# Tuning a nanobody against a Methylobacterium nucleotidyltransferase

The target, a nucleotidyltransferase from Methylobacterium: MSAETAIEILDSTFDLFKAMGSGIDLDLQWLEIAKRLQRVRAEARWSADLDFIAVKLKAHAAFYAGTYRRPSGPEPIDAAMARHLDEVVRHYSLLRAHLEQQLPAR

The starting nanobody, numbered sequentially along its chain: EVKLVESGGGLVQPGGSLRLSCAASGSTFSDLYMGWYRQTPGKQRDLVADINNGGITDYGDSVKGRFTISRDNTKNTVYLQMNSLKPEDTAVYYCYGFDEDFDDYWGQGTQVTVSS

A model of the two together, with the target as the first chain:
Amino acid sequence: MSAETAIEILDSTFDLFKAMGSGIDLDLQWLEIAKRLQRVRAEARWSADLDFIAVKLKAHAAFYAGTYRRPSGPEPIDAAMARHLDEVVRHYSLLRAHLEQQLPAR
Amino acid sequence: EVKLVESGGGLVQPGGSLRLSCAASGSTFSDLYMGWYRQTPGKQRDLVADINNGGITDYGDSVKGRFTISRDNTKNTVYLQMNSLKPEDTAVYYCYGFDEDFDDYWGQGTQVTVSS
Repeated sequence: MSAETAIEILDSTFDLFKAMGSGIDLDLQWLEIAKRLQRVRAEARWSADLDFIAVKLKAHAAFYAGTYRRPSGPEPIDAAMARHLDEVVRHYSLLRAHLEQQLPAR
Repeated sequence: EVKLVESGGGLVQPGGSLRLSCAASGSTFSDLYMGWYRQTPGKQRDLVADINNGGITDYGDSVKGRFTISRDNTKNTVYLQMNSLKPEDTAVYYCYGFDEDFDDYWGQGTQVTVSS
């Protein structure tokens, strides 16, 4: 396991999230995000703090995707859903920063 | 206001099973991100399992393959089926929820003790 590998996986996970759209396979995209976060967890030193950050990232991503699961079908992103998107970005950045602390000093 | 109530904890022998329930009231349950954490004395809470509002699940490494989280939106309840219990599973188990308004909700906890 290595923090470098964990960061590479995390960055690719965020790229997948940024490509997440209003399409009907948002559940599949969320599932893939969750599976990749499990790989990040396996590649790094892991703690309760990191668990909580990752859970919040997943939760905000789920609420963002949930707009498209509503019974009336996909809806335009409103201000509340845009805030969930911003929180995904924030928690990705927080998780990345913690993983960077595990890198060798050089 | 959302309230979470856990039930189903207790004393069980190693290798045994328990099913925890967490009933949610005062909110649209289908909008909650739900999960279970556990805490042993002197340690931080650890993620056991969570389930998104679409029913997709995730698990902590130490419980994967032994525990199953599920939800029943018609009963506003999330379940944790715990099989092949080990003494190290002894903890207070907390139900948690997270809603669209960024609010966290925690239950009061239910004790699970795995001991001969």

Every structure and binding outcome here is a computed prediction, and none has been measured.

## 1. Asp31Ser and Asn53Arg

The nanobody's Asp31, in CDR1, grazes target Phe63. Asn53, in CDR2, brushes target Ala62, Phe63, Gly66 and Arg69. If we replace both, does predicted binding go down?

Result: Yes, it drops. The candidate has no reliable pose. Arg53 might be repelled by target Arg69, but either replacement could be responsible.

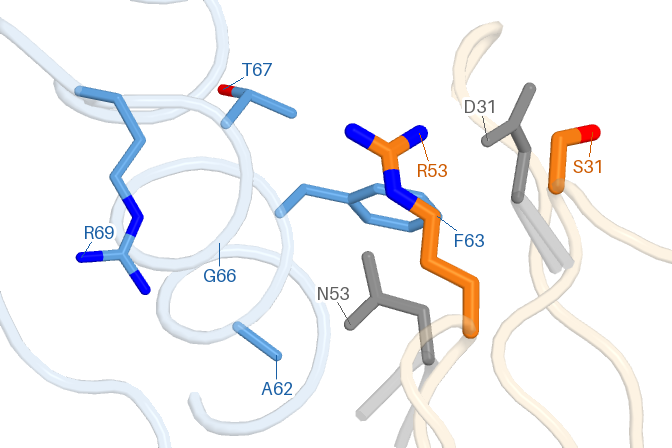
Asn53Arg and Asp31Ser near target Phe63 and Arg69, with old side chains gray, new ones orange and target residues blue. Each close-up shows one of several predicted models, with close polar atoms joined by dashes; the description keeps to bonds found in a majority of the models.

## 2. Asp31Tyr and Asn52His

Asp31 lies at the edge of target Phe63, while Asn52 in CDR2 rests against target Trp30 and Ala62. With these replacements, is modelled binding tightened or loosened?

Result: Loosened, by the look of it. No convincing pose emerges, perhaps because the larger rings crowd the interface.

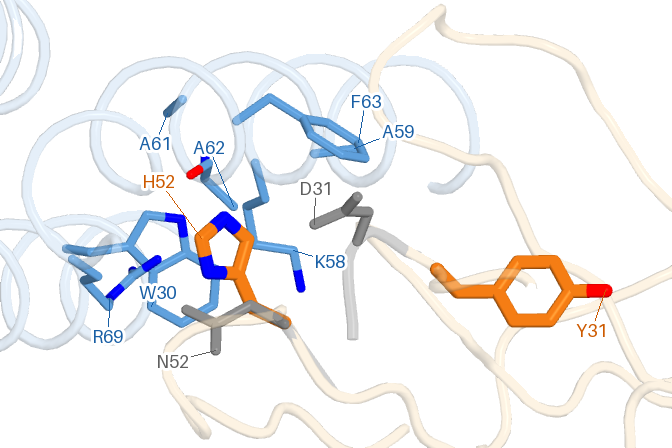
Asn52His and Asp31Tyr, overlaid on the parent's pose, near target Trp30, Ala62 and Phe63.

## 3. Asn53Gln and Tyr96Asp

Asn53 only skims the target around Phe63, and Tyr96, at the base of CDR3, lies against target Val55. Is this pair likely to harm binding?

Result: No, it is predicted to help greatly, and this becomes the parent sequence. Gln53 packs against target Phe63, Asp96 makes no lasting contact, and framework Leu47 gains target Asp51. Glutamine's extra reach may help, as may removing the bulky tyrosine.

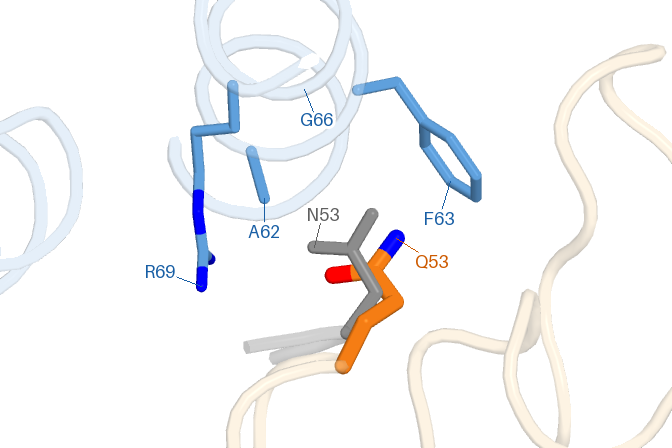
Asn53Gln beside target Ala62, Phe63, Gly66 and Arg69.

## 4. Phe98Tyr and Asp104Asn

In CDR3, Phe98 nestles among target Lys56, Ala59, His60 and Phe63, and Asp104 forms a salt bridge with that lysine. If we change both, does computed binding fall?

Result: No, it holds about steady, so the parent stays. The pose shifts, with Tyr98 on target Ala59 and Phe63, and Asn104 also on Phe63. The new arrangement may offset the lost salt bridge.

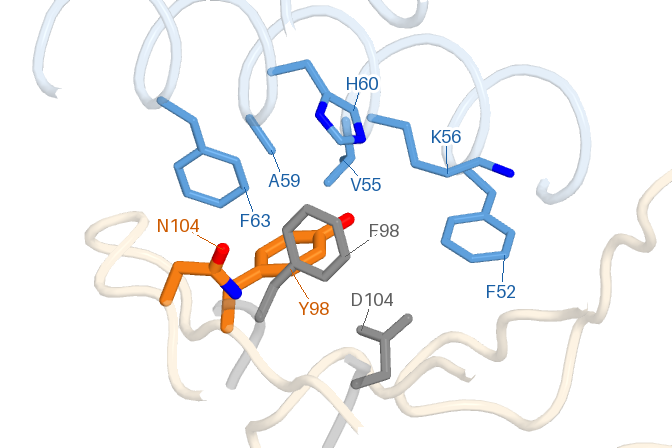
Phe98Tyr and Asp104Asn with target Lys56, Ala59, His60 and Phe63.

## 5. Ile56Arg and Phe102Gly

Ile56 in CDR2 sits on target Asp27, Trp30 and Leu31. Phe102 in CDR3 covers target His60, Arg83, His84 and Glu87. Does this candidate tighten or loosen the predicted grip?

Result: It appears to loosen it greatly, leaving no dependable pose. One hydrophobic side chain becomes charged and another disappears, probably costing packing at both sites.

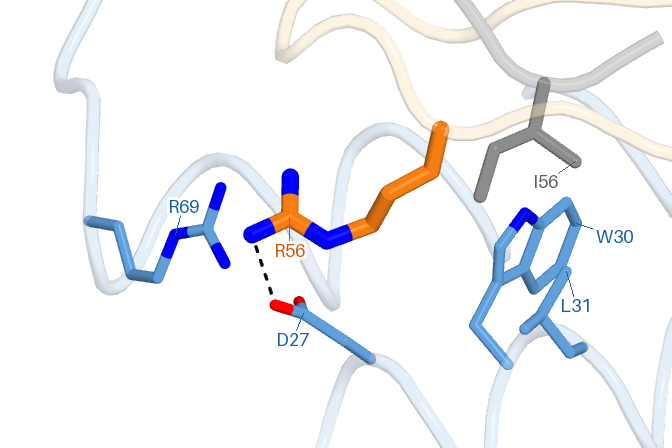
Ile56Arg near target Asp27, Trp30 and Leu31.

## 6. Phe98Thr and Phe102Arg

Both phenylalanines touch target His60, with Phe98 also reaching Ala59 and Phe63, and Phe102 reaching His84 and Glu87. Is replacing them likely to hurt binding?

Result: Yes, the prediction is weaker. Thr98 only grazes target Lys56 and Phe63. Arg102 keeps target His60 and forms a salt bridge with Glu87, which apparently cannot repay the lost packing.

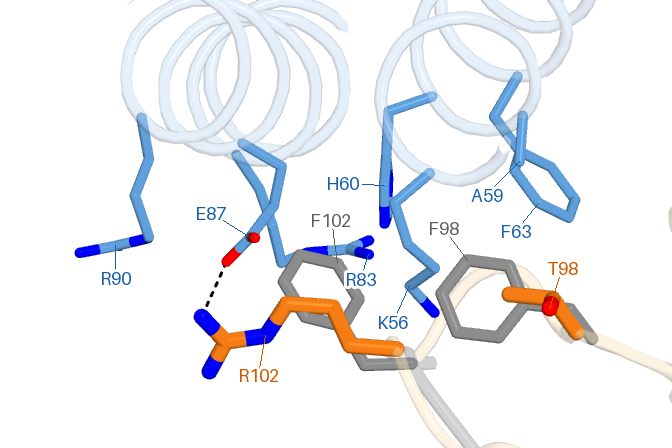
Phe102Arg and Phe98Thr near target His60, Phe63 and Glu87.

## 7. Asp50Glu and Asp104Ser

Asp50 in CDR2 pairs with target Lys58, and Asp104 with target Lys56. If we introduce these replacements, does expected binding decline?

Result: Yes, steeply, and the pose is unresolved. Serine cannot form a salt bridge, and glutamate, though still negative, may be too long for its site.

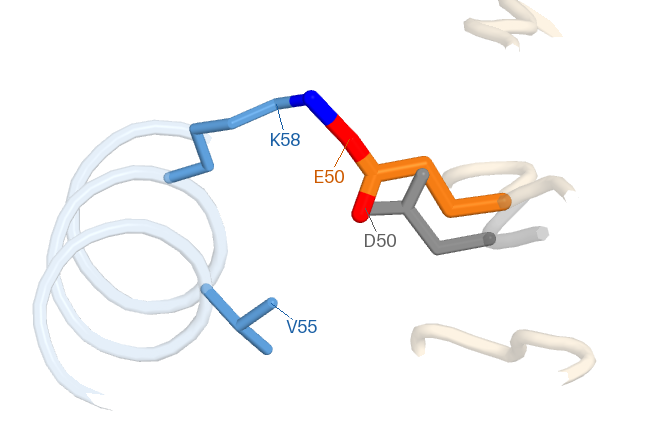
Asp50Glu beside target Val55 and Lys58.

## 8. Asp50Met and Tyr59Leu

Asp50 holds target Lys58, while Tyr59 in CDR2 makes a backbone hydrogen bond to target Gln38. Is modelled binding tighter or looser with this pair?

Result: Much looser, it seems, with no trustworthy pose. Leucine retains a backbone, so the lost charge at position 50 is the more obvious suspect.

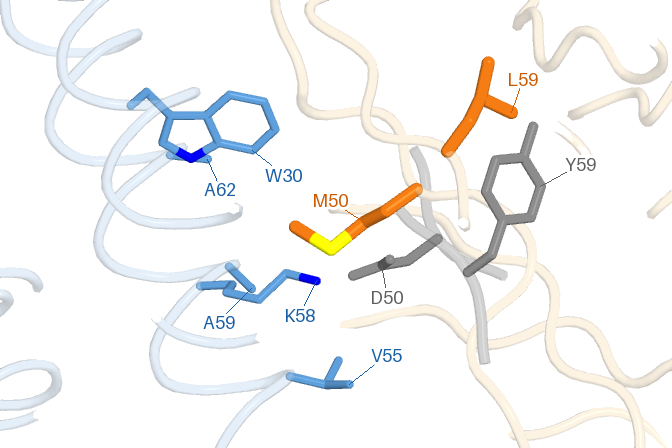
Asp50Met and Tyr59Leu with target Trp30, Val55 and Lys58.

## 9. Tyr59Glu and Glu100Arg

Tyr59 has its backbone bond to target Gln38. Glu100 in CDR3 leans on target Phe63 and bonds through its backbone to His84. Are these charge changes likely to harm binding?

Result: No, they are predicted to help, and both join the parent sequence. Glu59 only brushes target Gln38, while Arg100 keeps Phe63 and hydrogen-bonds to target Thr67. Arginine's reach may explain the gain, though it is not tested alone.

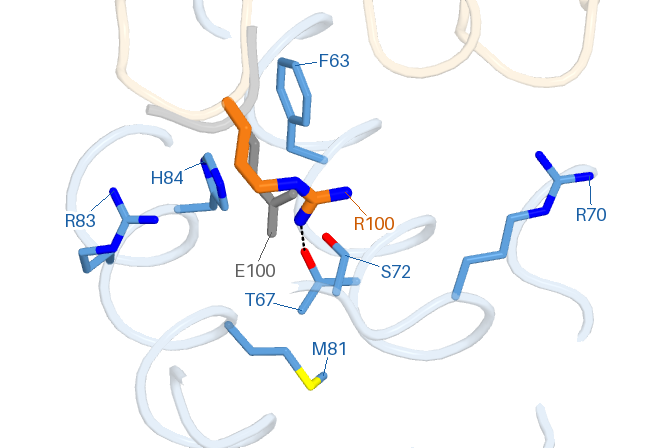
Glu100Arg near target Phe63, Thr67 and His84.

## 10. Gly54Trp and Phe102Met

Gly54 in CDR2 has no steady partner, and Phe102 now lies on target His60, His84 and Glu87. If we replace both, does predicted binding go down?

Result: No, it goes up, and both are carried forward. Trp54 spreads over target Trp30, Ala62 and Arg69, and Met102 adds target Arg83 to the old contacts. The nanobody's Asp58 and Asp61 gain salt bridges to target Arg41, although Tyr33 and Asn52 lose target Trp30. A broad ring filling unused space plausibly contributes, as may methionine's flexibility.

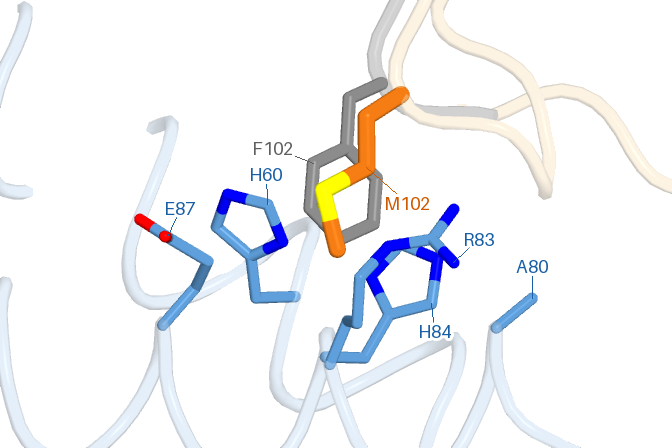
Phe102Met among target His60, Arg83, His84 and Glu87.

## 11. Tyr33Val and Phe98Asp

Tyr33 in CDR1 packs against target Lys58, Ala59 and Ala62, and Phe98 shares Ala59. Does losing these rings tighten or loosen computed binding?

Result: It looks far looser. Val33 touches target Ala59 and Phe63, while Asp98 trades all its packing for a salt bridge with target Lys56. This stretch of helix seems to favor broad cover over an added charge pair.

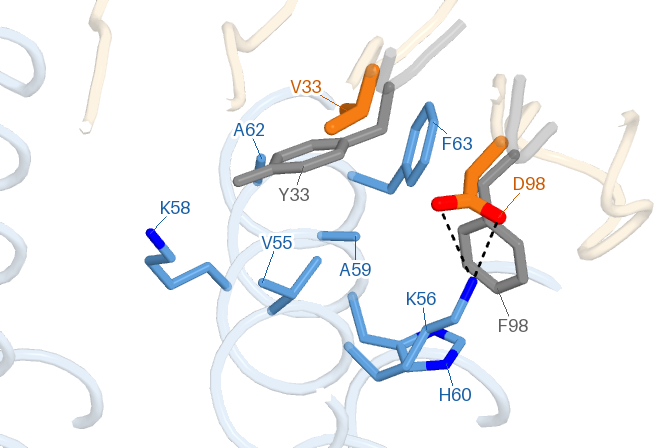
Phe98Asp and Tyr33Val with target Lys56, Ala59 and Phe63.

## 12. Tyr33Phe and Arg100Glu

Tyr33 rests on target Lys58, Ala59 and Ala62. In the current parent, Arg100 touches target Phe63 and Met81, bonds through its backbone to His84, and pairs with Asp78 despite nearby Arg70. Is this candidate likely to impair binding?

Result: Yes, it is expected to. Phe33 loses target Ala62. Glu100 keeps the packing and backbone bond but forfeits the Asp78 salt bridge, a plausible part of the cost.

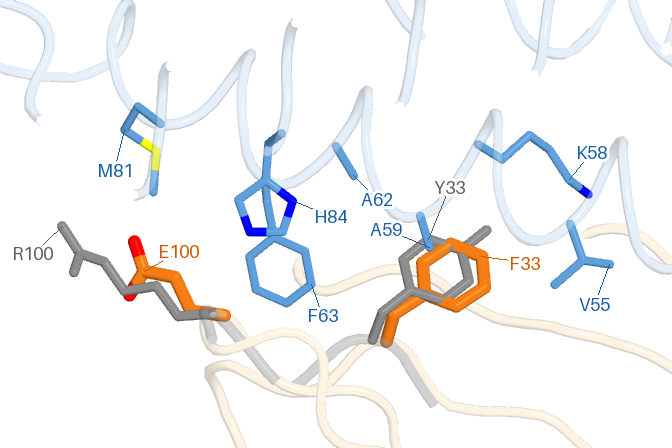
Arg100Glu and Tyr33Phe near target Ala59, Phe63 and Met81.

## 13. Tyr33Phe and Phe98Tyr

Tyr33 and Phe98 meet over target Ala59, and Phe98 extends to Lys56, His60 and Phe63. If a hydroxyl leaves one ring and joins the other, does modelled binding fall?

Result: Yes, it falls. Phe33 adds target Trp30 and Phe63, while Tyr98 loses Phe63 but hydrogen-bonds to His60. Elsewhere, the nanobody's Asp50 loses target Val55 and Asp58 loses target Arg41. The local contacts alone do not explain the decline.

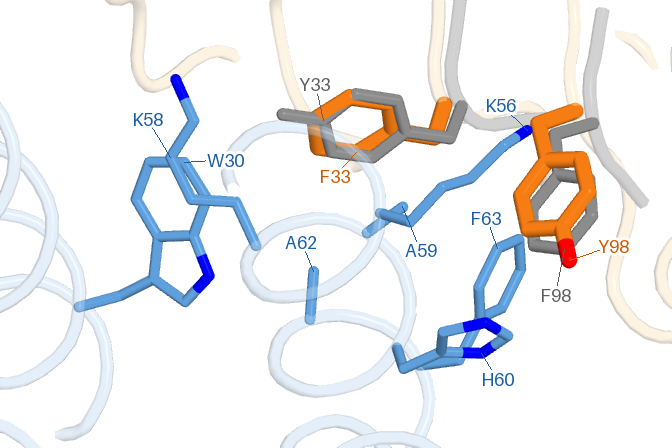
Tyr33Phe and Phe98Tyr with target Trp30, Ala59, His60 and Phe63.

## 14. Ile56Phe and Met102Ser

Ile56 touches target Trp30 and Leu31, and Met102 spans target His60, Arg83, His84 and Glu87. With these replacements, is predicted binding tightened or loosened?

Result: Loosened, apparently. Phe56 adds target Asp27, but neighboring Trp54 loses target Trp30. Ser102 offers only a hydrogen bond to target Arg83 and is probably too small to cover the patch.

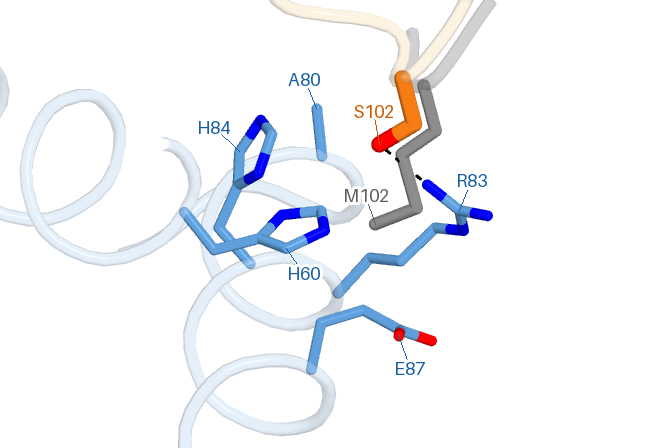
Met102Ser near target His60, Arg83, His84 and Glu87.

## 15. Asp31Met and Asp101Met

Asp31 grazes target Phe63, and Asp101 in CDR3 grazes target Arg83. Are two methionines likely to harm binding?

Result: Yes, the predicted harm is large, and no credible pose remains. Such faint contacts do not explain it, though the aspartates might support loop shape or overall charge.

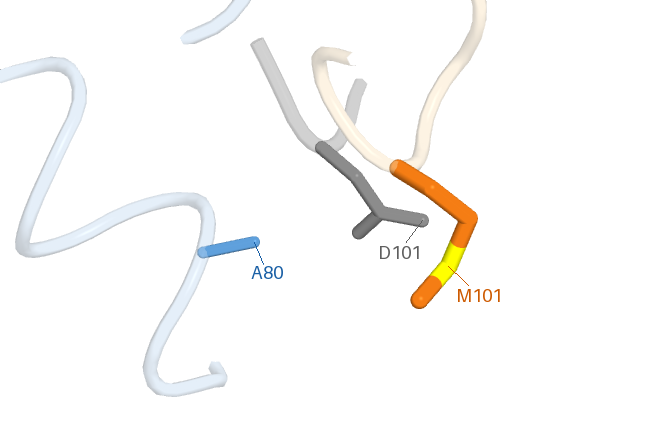
Asp101Met, overlaid on the parent's pose, near target Ala80.

## 16. Asp50Gln and Arg100Ser

Asp50 touches target Val55 and pairs with Lys58, while Arg100 pairs with target Asp78 and packs against Phe63 and Met81. If both turn neutral, does computed binding drop?

Result: Yes, sharply, and the nanobody cannot be placed with confidence. Neither new side chain can form a salt bridge, which likely matters.

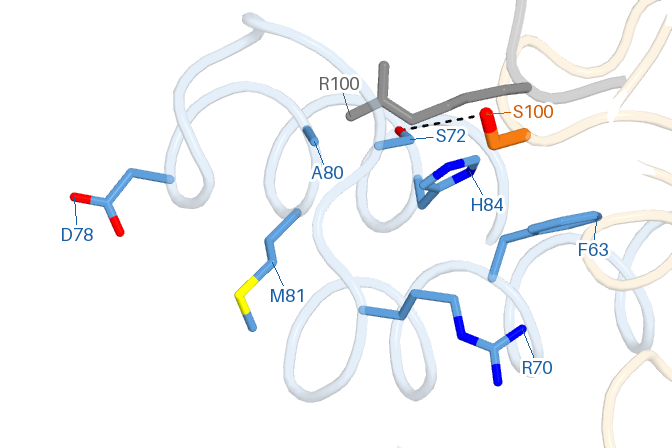
Arg100Ser near target Phe63, Asp78 and Met81.

## 17. Trp54Phe and Asp58Glu

Trp54 covers target Trp30, Ala62 and Arg69. Asp58 in CDR2 hydrogen-bonds to target Gln38 and pairs with Arg41 and Lys58. Do these conservative replacements tighten or loosen modelled binding?

Result: They seem to loosen it. Phe54 merely skims target Asp27, Ala62 and Gly66. Glu58 keeps the Lys58 bridge, but it and the nanobody's Asp61 both lose target Arg41. Side-chain size appears to matter even when the chemistry is similar.

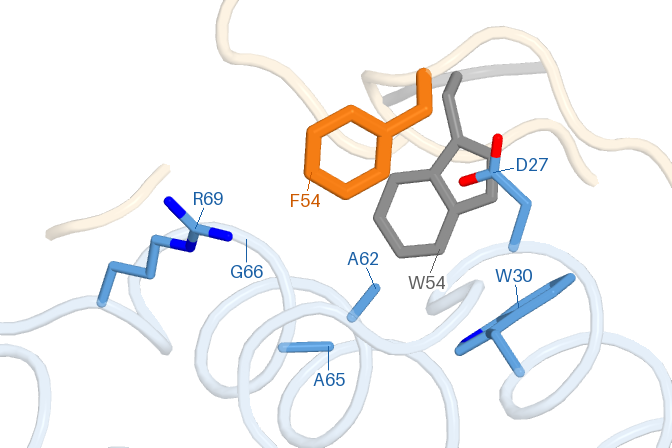
Trp54Phe near target Asp27, Trp30, Ala62 and Gly66.

## 18. Asp50Val and Asp99Leu

Asp50 contacts target Val55 and Lys58, while Asp99 in CDR3 brushes target Phe63 and His84. Is making both hydrophobic likely to damage binding?

Result: Yes, severe damage is predicted, with no settled pose. Valine might suit target Val55, but it cannot balance the charge on Lys58.

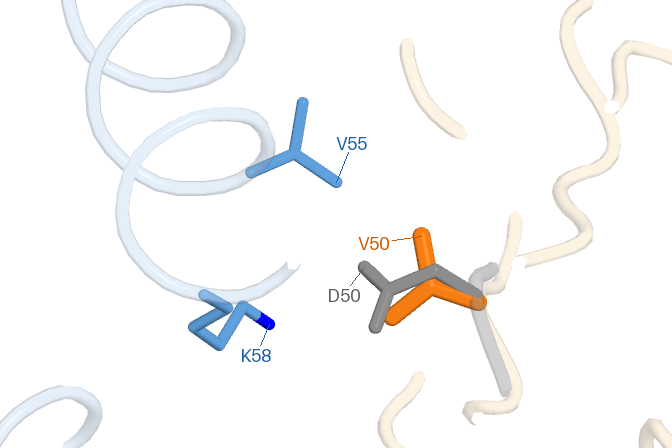
Asp50Val, overlaid on the parent's pose, beside target Val55 and Lys58.

## 19. Asp50Glu and Phe98Leu

Asp50 sits against target Val55 and Lys58, and Phe98 against target Lys56, Ala59, His60 and Phe63. If we introduce this pair, does expected binding go down?

Result: Yes, a long way. Glu50 keeps the salt bridge but loses target Val55, and Leu98 retains only Phe63. Preserving charge and hydrophobicity seems insufficient without the matching shapes.

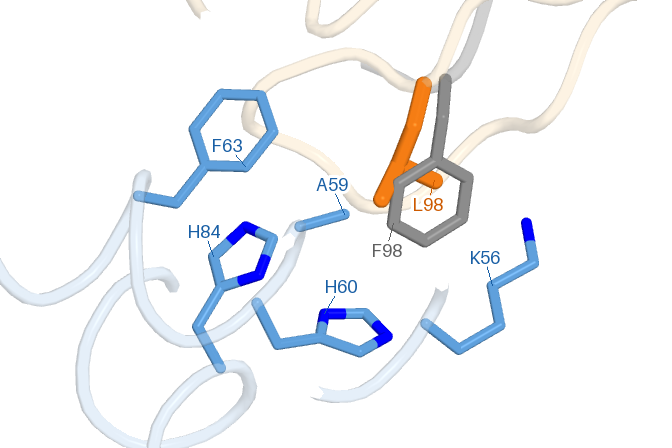
Phe98Leu with target Lys56, Ala59, His60 and Phe63.

## What this target wants

The best design is candidate 10, which carries Asn53Gln, Gly54Trp, Tyr59Glu, Tyr96Asp, Glu100Arg and Phe102Met. It is predicted to bind far better than the starting nanobody, through a confidently modelled interface.

Its sequence: EVKLVESGGGLVQPGGSLRLSCAASGSTFSDLYMGWYRQTPGKQRDLVADINQWGITDEGDSVKGRFTISRDNTKNTVYLQMNSLKPEDTAVYYCDGFDRDMDDYWGQGTQVTVSS

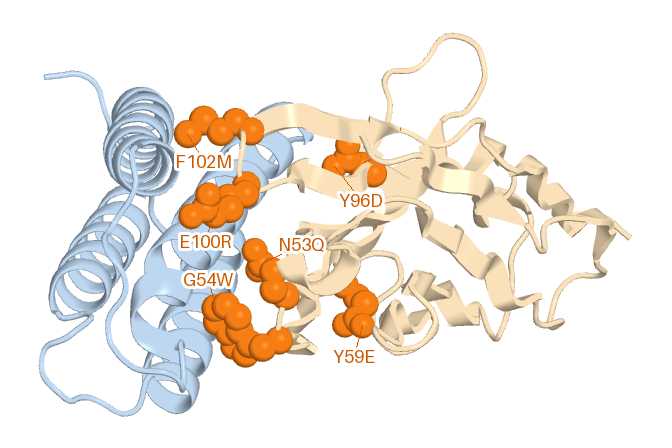
The final complex, with the target pale blue, the nanobody pale orange and side chains that differ from the start as orange spheres.

Replacements come in pairs, so individual roles remain inferences. The predictions favor broad packing on the target's helices: Tyr33 and Phe98 around target Ala59, Gln53 against target Phe63, and Trp54 with hydrophobic Ile56 over target Trp30. Position 102 suits a sizeable nonpolar side chain, such as methionine, across target His60 and His84.

They also favor well-placed charges. The nanobody's Asp50 and Asp58 meet target Lys58, Asp58 and Asp61 meet target Arg41, and Asp104 meets target Lys56. Arg100 supplies a positive partner for target Asp78.

Above all, the predictions argue against replacing Asp50, since every candidate that does so fares far worse, even with glutamate. They also discourage shrinking the rings at 33, 54 and 98, trading packing for an isolated polar contact, and assuming that a lightly touching residue such as Asp31 is free to change.